The target is a caspase recruitment domain-containing protein from Scleractinia.

Target sequence: MDREERDLISENITQLVEDVIPVDMLPYLPCLTKSDKEKIKCEETNHGSMRAAQELIDRLFRRRNSFRQFIEALCETGCRHLAEQLCPLQFHEGNEQENVIRDERDDRTQGMIVADFSTQIALDDVNQA

Starting nanobody, numbered sequentially like the target: QVQLQESGGGLVQPGGSLRLSCIASGRWSDIMAVGWFRQVPGKERTFVSGINLFIDSEYYVNSVKGRFTISRDRAKNTVYLQMNSLKPEDTAVYYCAAASIFKKKAYWGQGTQVTVSS

A model of the two together, with the target as the first chain:
């Protein structure tokens, strides 16, 4: 896994280890070896799901092409909200303090959340596709 | 670097349809998301629709829901915006933008004019 991808995961590590379902993700992670998968299962059995999540992330960091597979596995295991947090819909114009995508379910304020057009505009209006 | 090219703009009557295309050249595999924005002269550029290419989620502002459809063709590195039931208020310059997971800045196209008039 590339350094920038590892940094992104590490910035979100607390929520990831609390919410991911490590053993359920394994079928969607062909980047992991059989030994990796057995270690993760062992950690869940012996030490619980948060330890298994930490082991999962450590093993993913060691493998090539693991980031996109991790994002897809999150979507397949009911953790789409984590995939959206790691990969938000944002279009920056050079400001490093960025606005995040917002849900437009509030009908009085949707489309009004524009931090700065010269900086970034991001809207989240979920089409249930 | 990624370069974007929009096409498919033009003049159409109210109730008509257009399909915009955004073709990317360069390192497409690093592109996480593509969005369509529109700008009316003298106003700020506003979001219209977007697609997250990693999670295949589609996003629309309320004013275009049910009328506009965003899609992609993976083989052609192209994102489409199908615009149906066009209204005069949809008249604008339409821009596509691409966001990379590794870049702070989005890539922007040059824009394509869409004019809806009787």
């Amino acid at each position: 896994m590339d350094r920038e991808e590892r940094d992104l995961i590490s910035e979100n590590i607390t929520q990831l280890v609390e919410d991911v379902i490590p053993v359920d993700m394994l079928p969607y992670l062909p980047c992991l070896t059989k030994s990796d998968k057995e270690k993760i299962k062992c950690e869940e059995t012996n030490h619980g799901s948060m330890r298994a999540a930490q082991e999962l992330i450590d093993r993913l960091f060691r493998r090539r092409n693991s980031f996109r597979q991790f994002i897809e596995a999150l979507c397949e295991t009911g953790c789409r909200h984590l995939a959206e947090q790691l990969c938000p819909l944002q279009f920056h114009e050079g400001n490093e303090q960025e606005n995040v995508i917002r849900d437009e379910r509030d009908d009085r304020t949707q489309g009004m959340i524009v931090a700065d057009f010269s900086t970034q505009i991001a809207l989240d209006d979920v089409n249930q596709a | 670097q990624v370069q974007l090219q929009e096409s498919g703009g033009g003049l159409v009557q109210p109730g008509g349809s257009l399909r915009l295309s955004c073709i990317a050249s360069g390192r497409w595999s690093d592109i996480m998301a593509v969005g369509w924005f529109r700008q009316v002269p003298g106003k700020e550029r506003t979001f219209v629709s977007g697609i997250n290419l990693f999670i295949d989620s589609e996003y629309y502002v309320n004013s275009v829901k049910g009328r506009f459809t965003i899609s992609r063709d993976r083989a052609k590195n192209t994102v489409y915006l199908q615009m149906n039931s066009l209204k005069p208020e949809d008249t604008a310059v339409y821009y596509c933008a691409a966001a990379s997971i590794f870049k702070k800045k989005a890539y922007w196209g040059q824009g394509t004019q869409v004019t809806v008039s009787s």

All the structures and outcomes that follow are computed predictions, and none has been checked by experiment.

What happens when the nanobody receives V34Y, A99I and F102H together? Val34 in CDR1 grazes the target's Phe91, while in CDR3, Ala99 packs on Phe91 and Phe102 lies against Glu4 and Glu5.

Prediction: The mutant is expected to hurt binding, and the starting nanobody remains the working design. No reliable pose emerges. Two larger side chains near Phe91 may cause crowding, but the three effects cannot be separated.

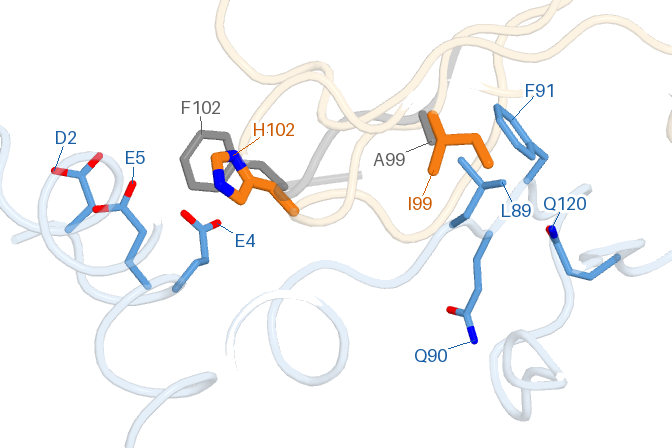
A99I and F102H laid onto the earlier pose near the target's Glu4, Glu5 and Phe91, with old side chains gray, new ones orange and target residues blue. Here and below, any dashes link polar atoms that lie close in one sampled model; the discussion ignores those that don't recur across predictions.

How about S57R, Y59Q and A98L? In CDR2, Ser57 brushes the target's Arg80 and Tyr59 rests on Leu89; Ala98 in CDR3 has only marginal contact with Phe91.

Prediction: Binding is predicted to weaken. The model cannot place this mutant with confidence, so any reason is tentative: glutamine gives up an aromatic surface suited to Leu89, and arginine may bring a like charge close to Arg80.

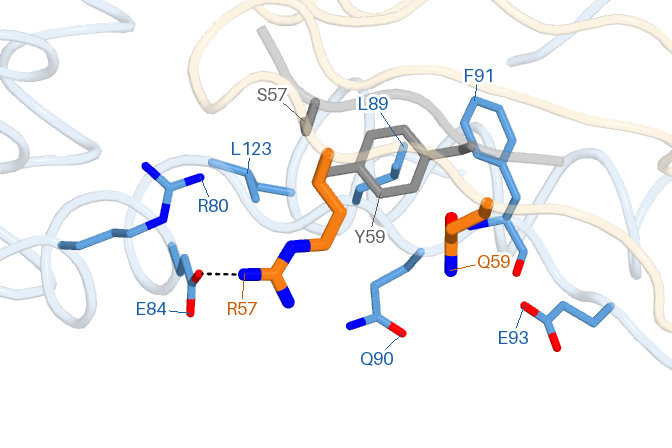
Y59Q and S57R with the target's Arg80, Glu84 and Leu89.

What if the only replacement is S57P, at the serine that just reaches the target's Arg80?

Prediction: Predicted affinity decreases, again without a dependable pose. So light a contact hardly explains the result. Proline restricts the backbone and removes its hydrogen-bond donor, which may disturb the shape of CDR2.

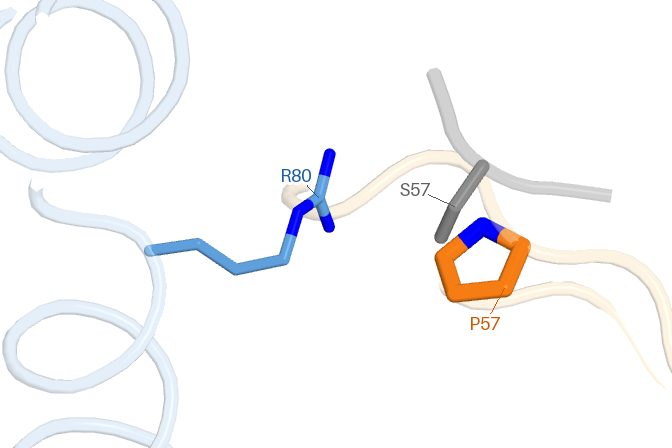
S57P beside the target's Arg80.

Ile101 in CDR3 sits against the target's hydrophobic Leu8 and Phe67. What does I101F do?

Prediction: This replacement is expected to hurt, and the binding arrangement is uncertain. Phenylalanine is hydrophobic too, so the likelier difficulty is shape, with a flat ring fitting these surroundings less well than a compact, branched side chain.

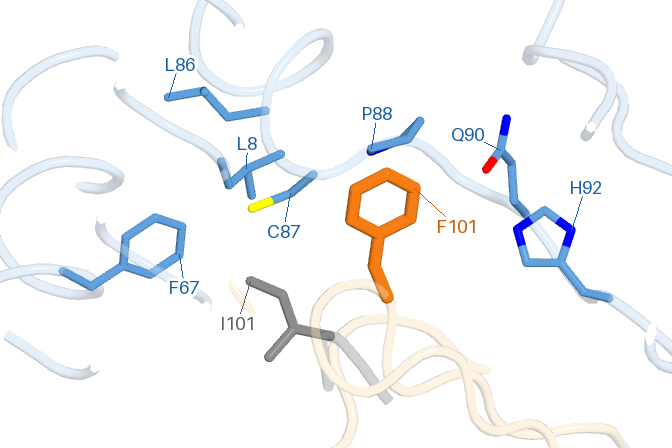
I101F laid onto the earlier pose, near the target's Leu8, Phe67 and Cys87.

Phe54 in CDR2 packs against the target's Phe67, Arg68 and Cys87. How does F54W fare?

Prediction: Predicted affinity increases greatly, and this mutant becomes the working design. Trp54 keeps all three partners and adds Ile71. As the pose shifts, the nanobody's Ile101 also reaches Cys87, and its Phe102 reaches Leu8. The broader indole ring probably covers this largely nonpolar patch more completely.

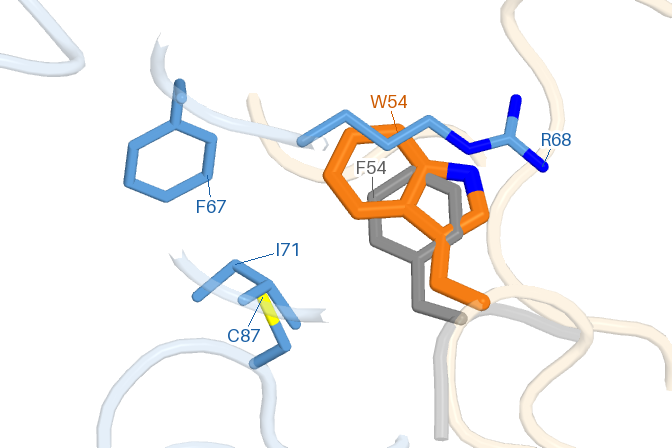
F54W with the target's Phe67, Arg68, Ile71 and Cys87.

With Trp54 in place, what comes of V34M, at the CDR1 valine that skims the target's Phe91?

Prediction: It is predicted to weaken binding sharply. The pose moves, yet Met34 makes the same faint contact, so the contacts offer no explanation. This position usually points into a nanobody's core, and a longer side chain might alter how the loops are supported in this design.

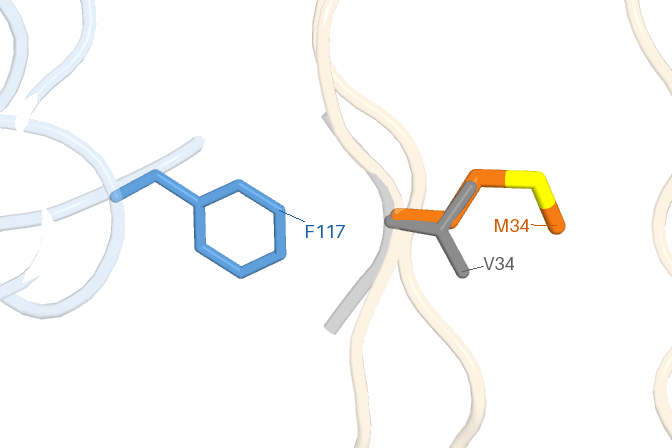
V34M, with the old binder laid onto the new pose and the target's Phe117 drawn.

Next come D56F, A98D and A99V. Asp56 in CDR2 lightly touches the target's Arg80, Ala98 lightly touches Phe91, and Ala99 packs on that same ring. Which way does binding go?

Prediction: Predicted affinity decreases. Phe56 makes a backbone hydrogen bond to Arg80, Asp98 finds no lasting partner, and Val99 stays on Phe91. In the shifted pose, the nanobody's Phe47 gains Phe91 and its Val61 gains Glu93, but its Ala33 and Ala97 lose Phe91 and its Ile101 loses Phe67. The new contacts apparently fail to make up for the disturbed hydrophobic packing.

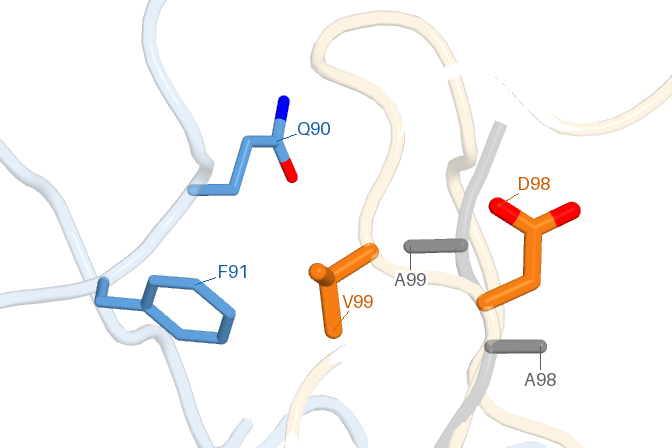
A99V and A98D beside the target's Gln90 and Phe91.

What about A99S alone, which adds a hydroxyl to the alanine lying on the target's Phe91?

Prediction: Predicted affinity is essentially unchanged, and the working design keeps Ala99. The pose adjusts, and Ser99 hydrogen-bonds to the backbone of the target's Gln90 in place of packing on Phe91. The polar gain and the nonpolar loss may roughly cancel.

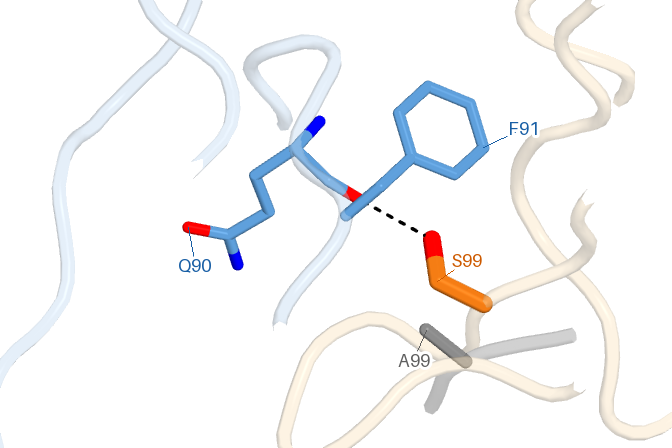
A99S beside the target's Gln90 and Phe91.

What follows from G50D, S57P and Y59N, all in CDR2? Gly50 grazes the target's Leu89, Ser57 now hydrogen-bonds to Glu84, and Tyr59 packs on Leu89.

Prediction: The combination is expected to hurt badly, and it yields no trustworthy pose. Each replacement is a plausible cause: aspartate puts a charge near a leucine, proline lacks serine's hydrogen-bonding groups, and asparagine offers Leu89 little nonpolar surface.

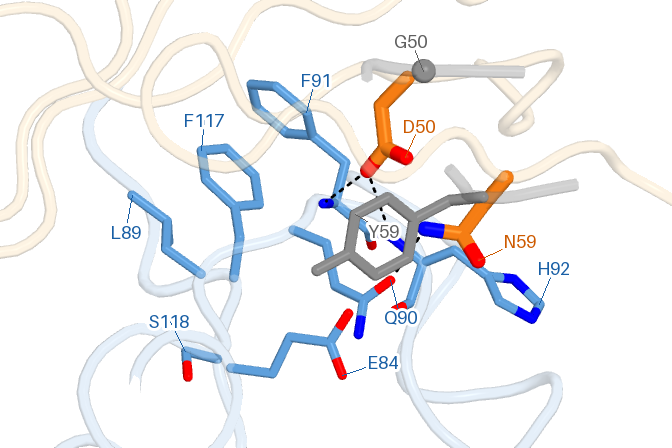
Y59N and G50D with the target's Glu84, Leu89 and Phe91.

And G35T, E58D and A97I? Gly35 in CDR1 and Glu58 in CDR2 make glancing contact with the target's Phe91 and Gln128, respectively, while Ala97 in CDR3 packs on Phe91.

Prediction: Predicted affinity decreases steeply, with no well-defined complex to inspect. Small residues at 35 and 97 may leave the space that Phe91 occupies, and branched side chains could fill it. A contribution from Asp58 cannot be excluded.

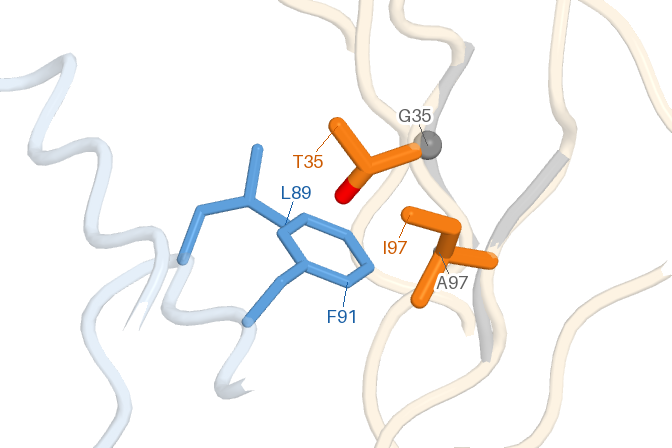
A97I and G35T laid onto the earlier pose, near the target's Leu89 and Phe91.

In the working design, Ile101 contacts the target's Phe67 and Cys87. What is the effect of I101W?

Prediction: Binding is predicted to weaken greatly. The nanobody adopts a different pose, in which Trp101 hydrogen-bonds to the target's Glu5 and packs on Glu5 and Pro88. With its present neighbors, the large ring seems unable to take isoleucine's place, and a new hydrogen bond does not compensate.

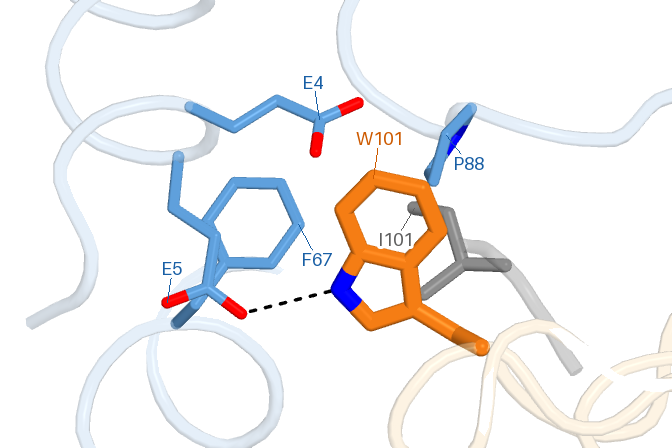
I101W, with the old binder laid onto the new pose, near the target's Glu5, Phe67 and Pro88.

What do K103T and K105R bring to CDR3? Lys103 is at the edge of contact with the target's His92, and Lys105 lies against Gly94.

Prediction: The pair is expected to hurt. Both new residues keep the old contacts, and a shift in pose brings the nanobody's Phe37 onto the target's Phe117. Nothing in these contacts accounts for the decline.

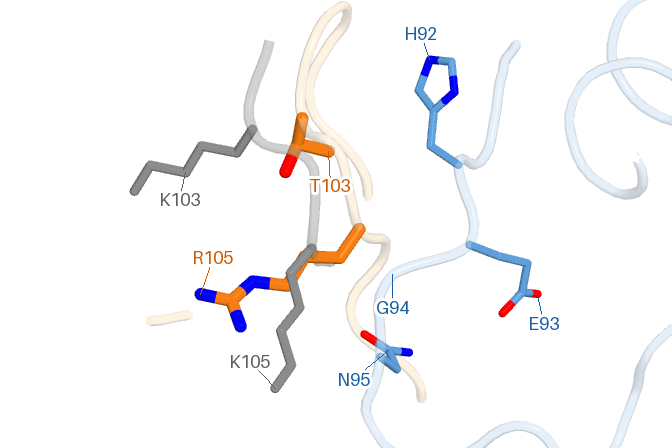
K105R and K103T with the target's His92, Glu93 and Gly94.

The nanobody's Phe102 now spans the target's Glu4, Glu5 and Leu8. How does F102V compare?

Prediction: Predicted affinity decreases markedly. Val102 only brushes the two glutamates and misses Leu8, and as the pose moves, the nanobody's Ile101 loses Cys87. In this setting, valine is probably too short to maintain the packing that the ring provides.

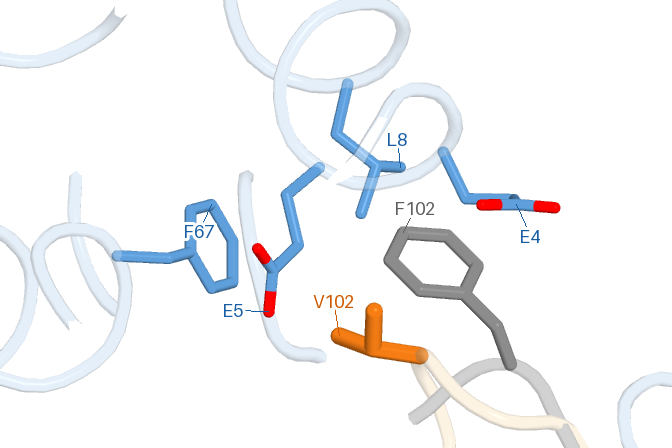
F102V, with the old binder laid onto the new pose, near the target's Glu4, Glu5 and Leu8.

Suppose that same Phe102 is changed along with Met32, a CDR1 residue resting on the target's Cys87. What do M32Y and F102N do?

Prediction: Together they are predicted to strengthen binding, and both enter the working design. Tyr32 packs on Cys87 and Pro88 and hydrogen-bonds to the backbone of Pro88 and Gln90. Asn102 packs against the target's Asp2 and Glu5 and hydrogen-bonds to both. The pose shifts, so the nanobody's Ile55 gains packing on Arg80 and Cys87 and its Ile101 gains Glu5, while Trp54 loses Cys87.

Tyrosine suits a loop offering both nonpolar surface and exposed backbone, and asparagine's amide suits acidic partners. Either or both could supply the gain.

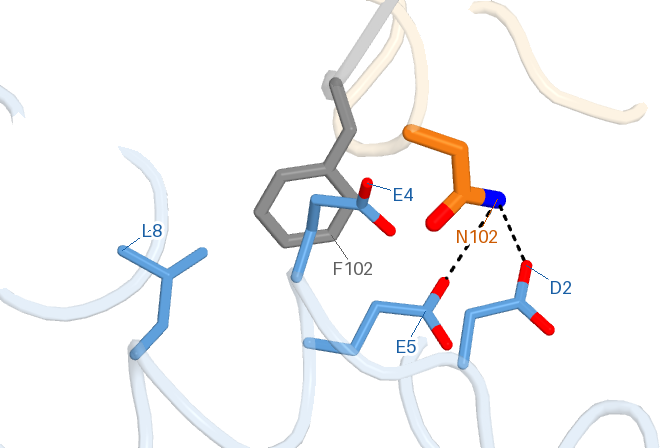
F102N with the target's Asp2, Glu4, Glu5 and Leu8.

What happens with Y32L and N102V? Tyr32 holds the target's Cys87, Pro88 and Gln90, and Asn102 holds Asp2 and Glu5, each through packing and hydrogen bonds.

Prediction: This mutant is expected to hurt severely, and the model settles on no convincing pose. Neither new side chain can form hydrogen bonds, so two polar attachments are removed at once. This comparison alone cannot say which matters more.

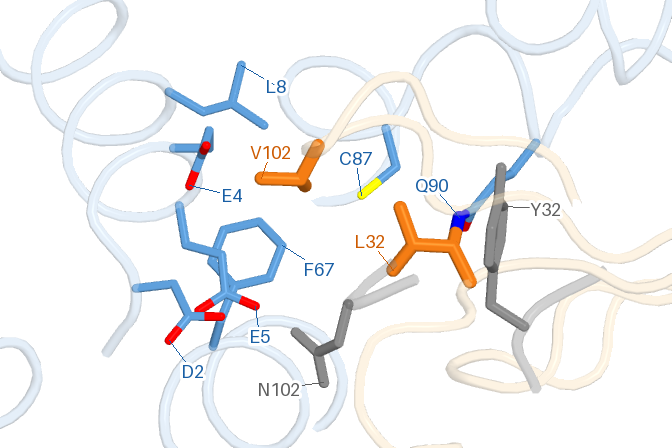
Y32L and N102V with the target's Asp2, Glu5, Cys87 and Gln90.

What if N102V comes with A33G and A99S instead? Ala33 in CDR1 and Ala99 both pack on the target's Phe91, and Asn102 is hydrogen-bonded to Asp2 and Glu5.

Prediction: Predicted affinity increases, and all three replacements are carried forward. Gly33 lightly touches Leu89 and Phe91, Ser99 packs on Phe91 while hydrogen-bonding to the Gln90 backbone, and Val102 packs on Asp2 and Glu5. In the adjusted pose, the nanobody's Tyr32 gains Leu89 and its Trp54 regains Cys87, although its Phe47 loses Leu89 and its Ile55 loses Cys87.

Removing a methyl group at 33 may let the target's loop settle differently, but no replacement can be credited alone. Asn102's hydrogen bonds are evidently dispensable here, which suggests that losing Tyr32 mattered in the previous mutant.

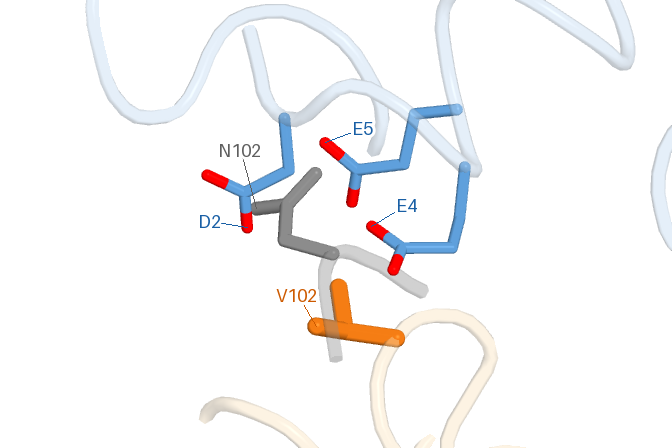
N102V with the target's Asp2, Glu4 and Glu5.

How does this working design respond to V34M, I101W and K103T? Val34 skims the target's Leu89 and Phe91, Ile101 packs on Glu5, Leu8, Phe67 and Cys87, and Lys103 has no consistent partner.

Prediction: Predicted affinity holds about level, and the replacements are not adopted. Met34 and Thr103 leave their contacts as they were, while Trp101 keeps all four partners and adds a hydrogen bond to Glu5. With the shift in pose, the nanobody's Trp54 loses Ile71 and its Val102 loses Asp2, perhaps offsetting that bond. V34M and I101W were each very costly earlier, so their effects seem to depend on the surrounding residues.

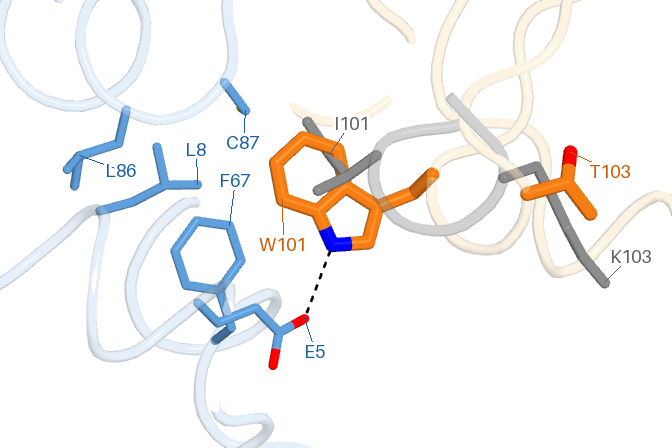
I101W and K103T with the target's Glu5, Leu8, Phe67 and Cys87.

What of A97F and V102A? Ala97 lies against the target's Phe91, and Val102 against Asp2 and Glu5.

Prediction: The two are predicted to weaken binding substantially. Phe97 merely grazes Leu89, and Ala102 merely grazes Glu4. The pose moves and the nanobody's Phe47 picks up Phe91, but its Tyr32 loses Leu89, and both Tyr32 and Ser99 lose their hydrogen bonds to the Gln90 backbone. The added ring may displace the target's loop, while alanine may be too short to pack against the acidic patch.

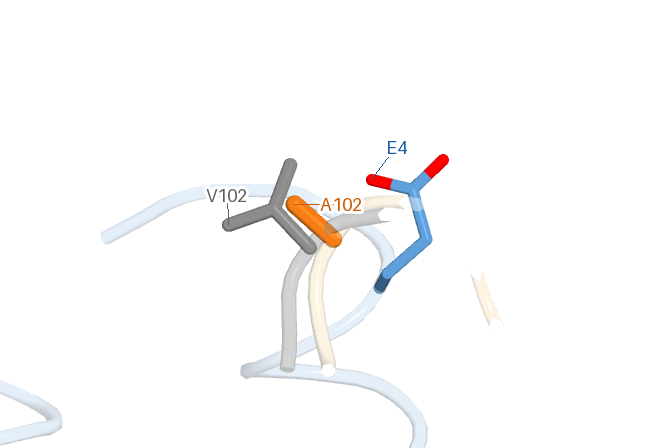
V102A, with the old binder laid onto the new pose, beside the target's Glu4.

The best design overall therefore carries M32Y, A33G, F54W, A99S and F102V. Its modelled interface is confident, and its predicted affinity is far above that of the starting nanobody.

Final sequence: QVQLQESGGGLVQPGGSLRLSCIASGRWSDIYGVGWFRQVPGKERTFVSGINLWIDSEYYVNSVKGRFTISRDRAKNTVYLQMNSLKPEDTAVYYCAASSIVKKKAYWGQGTQVTVSS

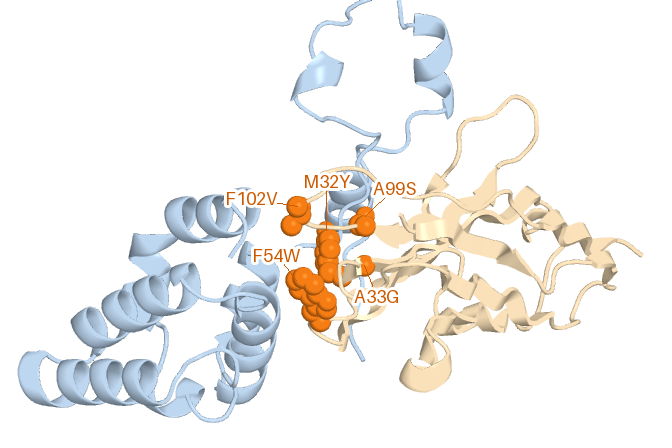
The whole final complex, with the target pale blue, the binder pale orange and the side chains that differ from the start shown as orange spheres.

What, then, does this target want from a binder? The predictions favor hydrophobic cover for its helices. The nanobody's Trp54, the clearest single gain, lies on Phe67, Arg68, Ile71 and Cys87. Its Ile55 covers Ile71, Cys75, Arg80, Ala83 and Glu84, and its Ile101 covers Glu5, Leu8, Phe67 and Cys87. Position 102 depends on context, with asparagine and valine each appearing in improved designs alongside Tyr32.

Along the target's loop from Cys87 to Gly94, the predictions favor packing combined with hydrogen bonds to the backbone, which the nanobody's Tyr32, Asn52, Ser99 and Ala106 supply. Its Tyr59 covers Leu89, while its Phe37 and the small Ala97, Ser99 and Ala106 surround Phe91.

The predictions argue against proline at the nanobody's position 57, and larger rings at 101 bring no gain. Bulk at 35, 97 or 99 and small polar residues at 59 also look unfavorable, though these appear only in combinations.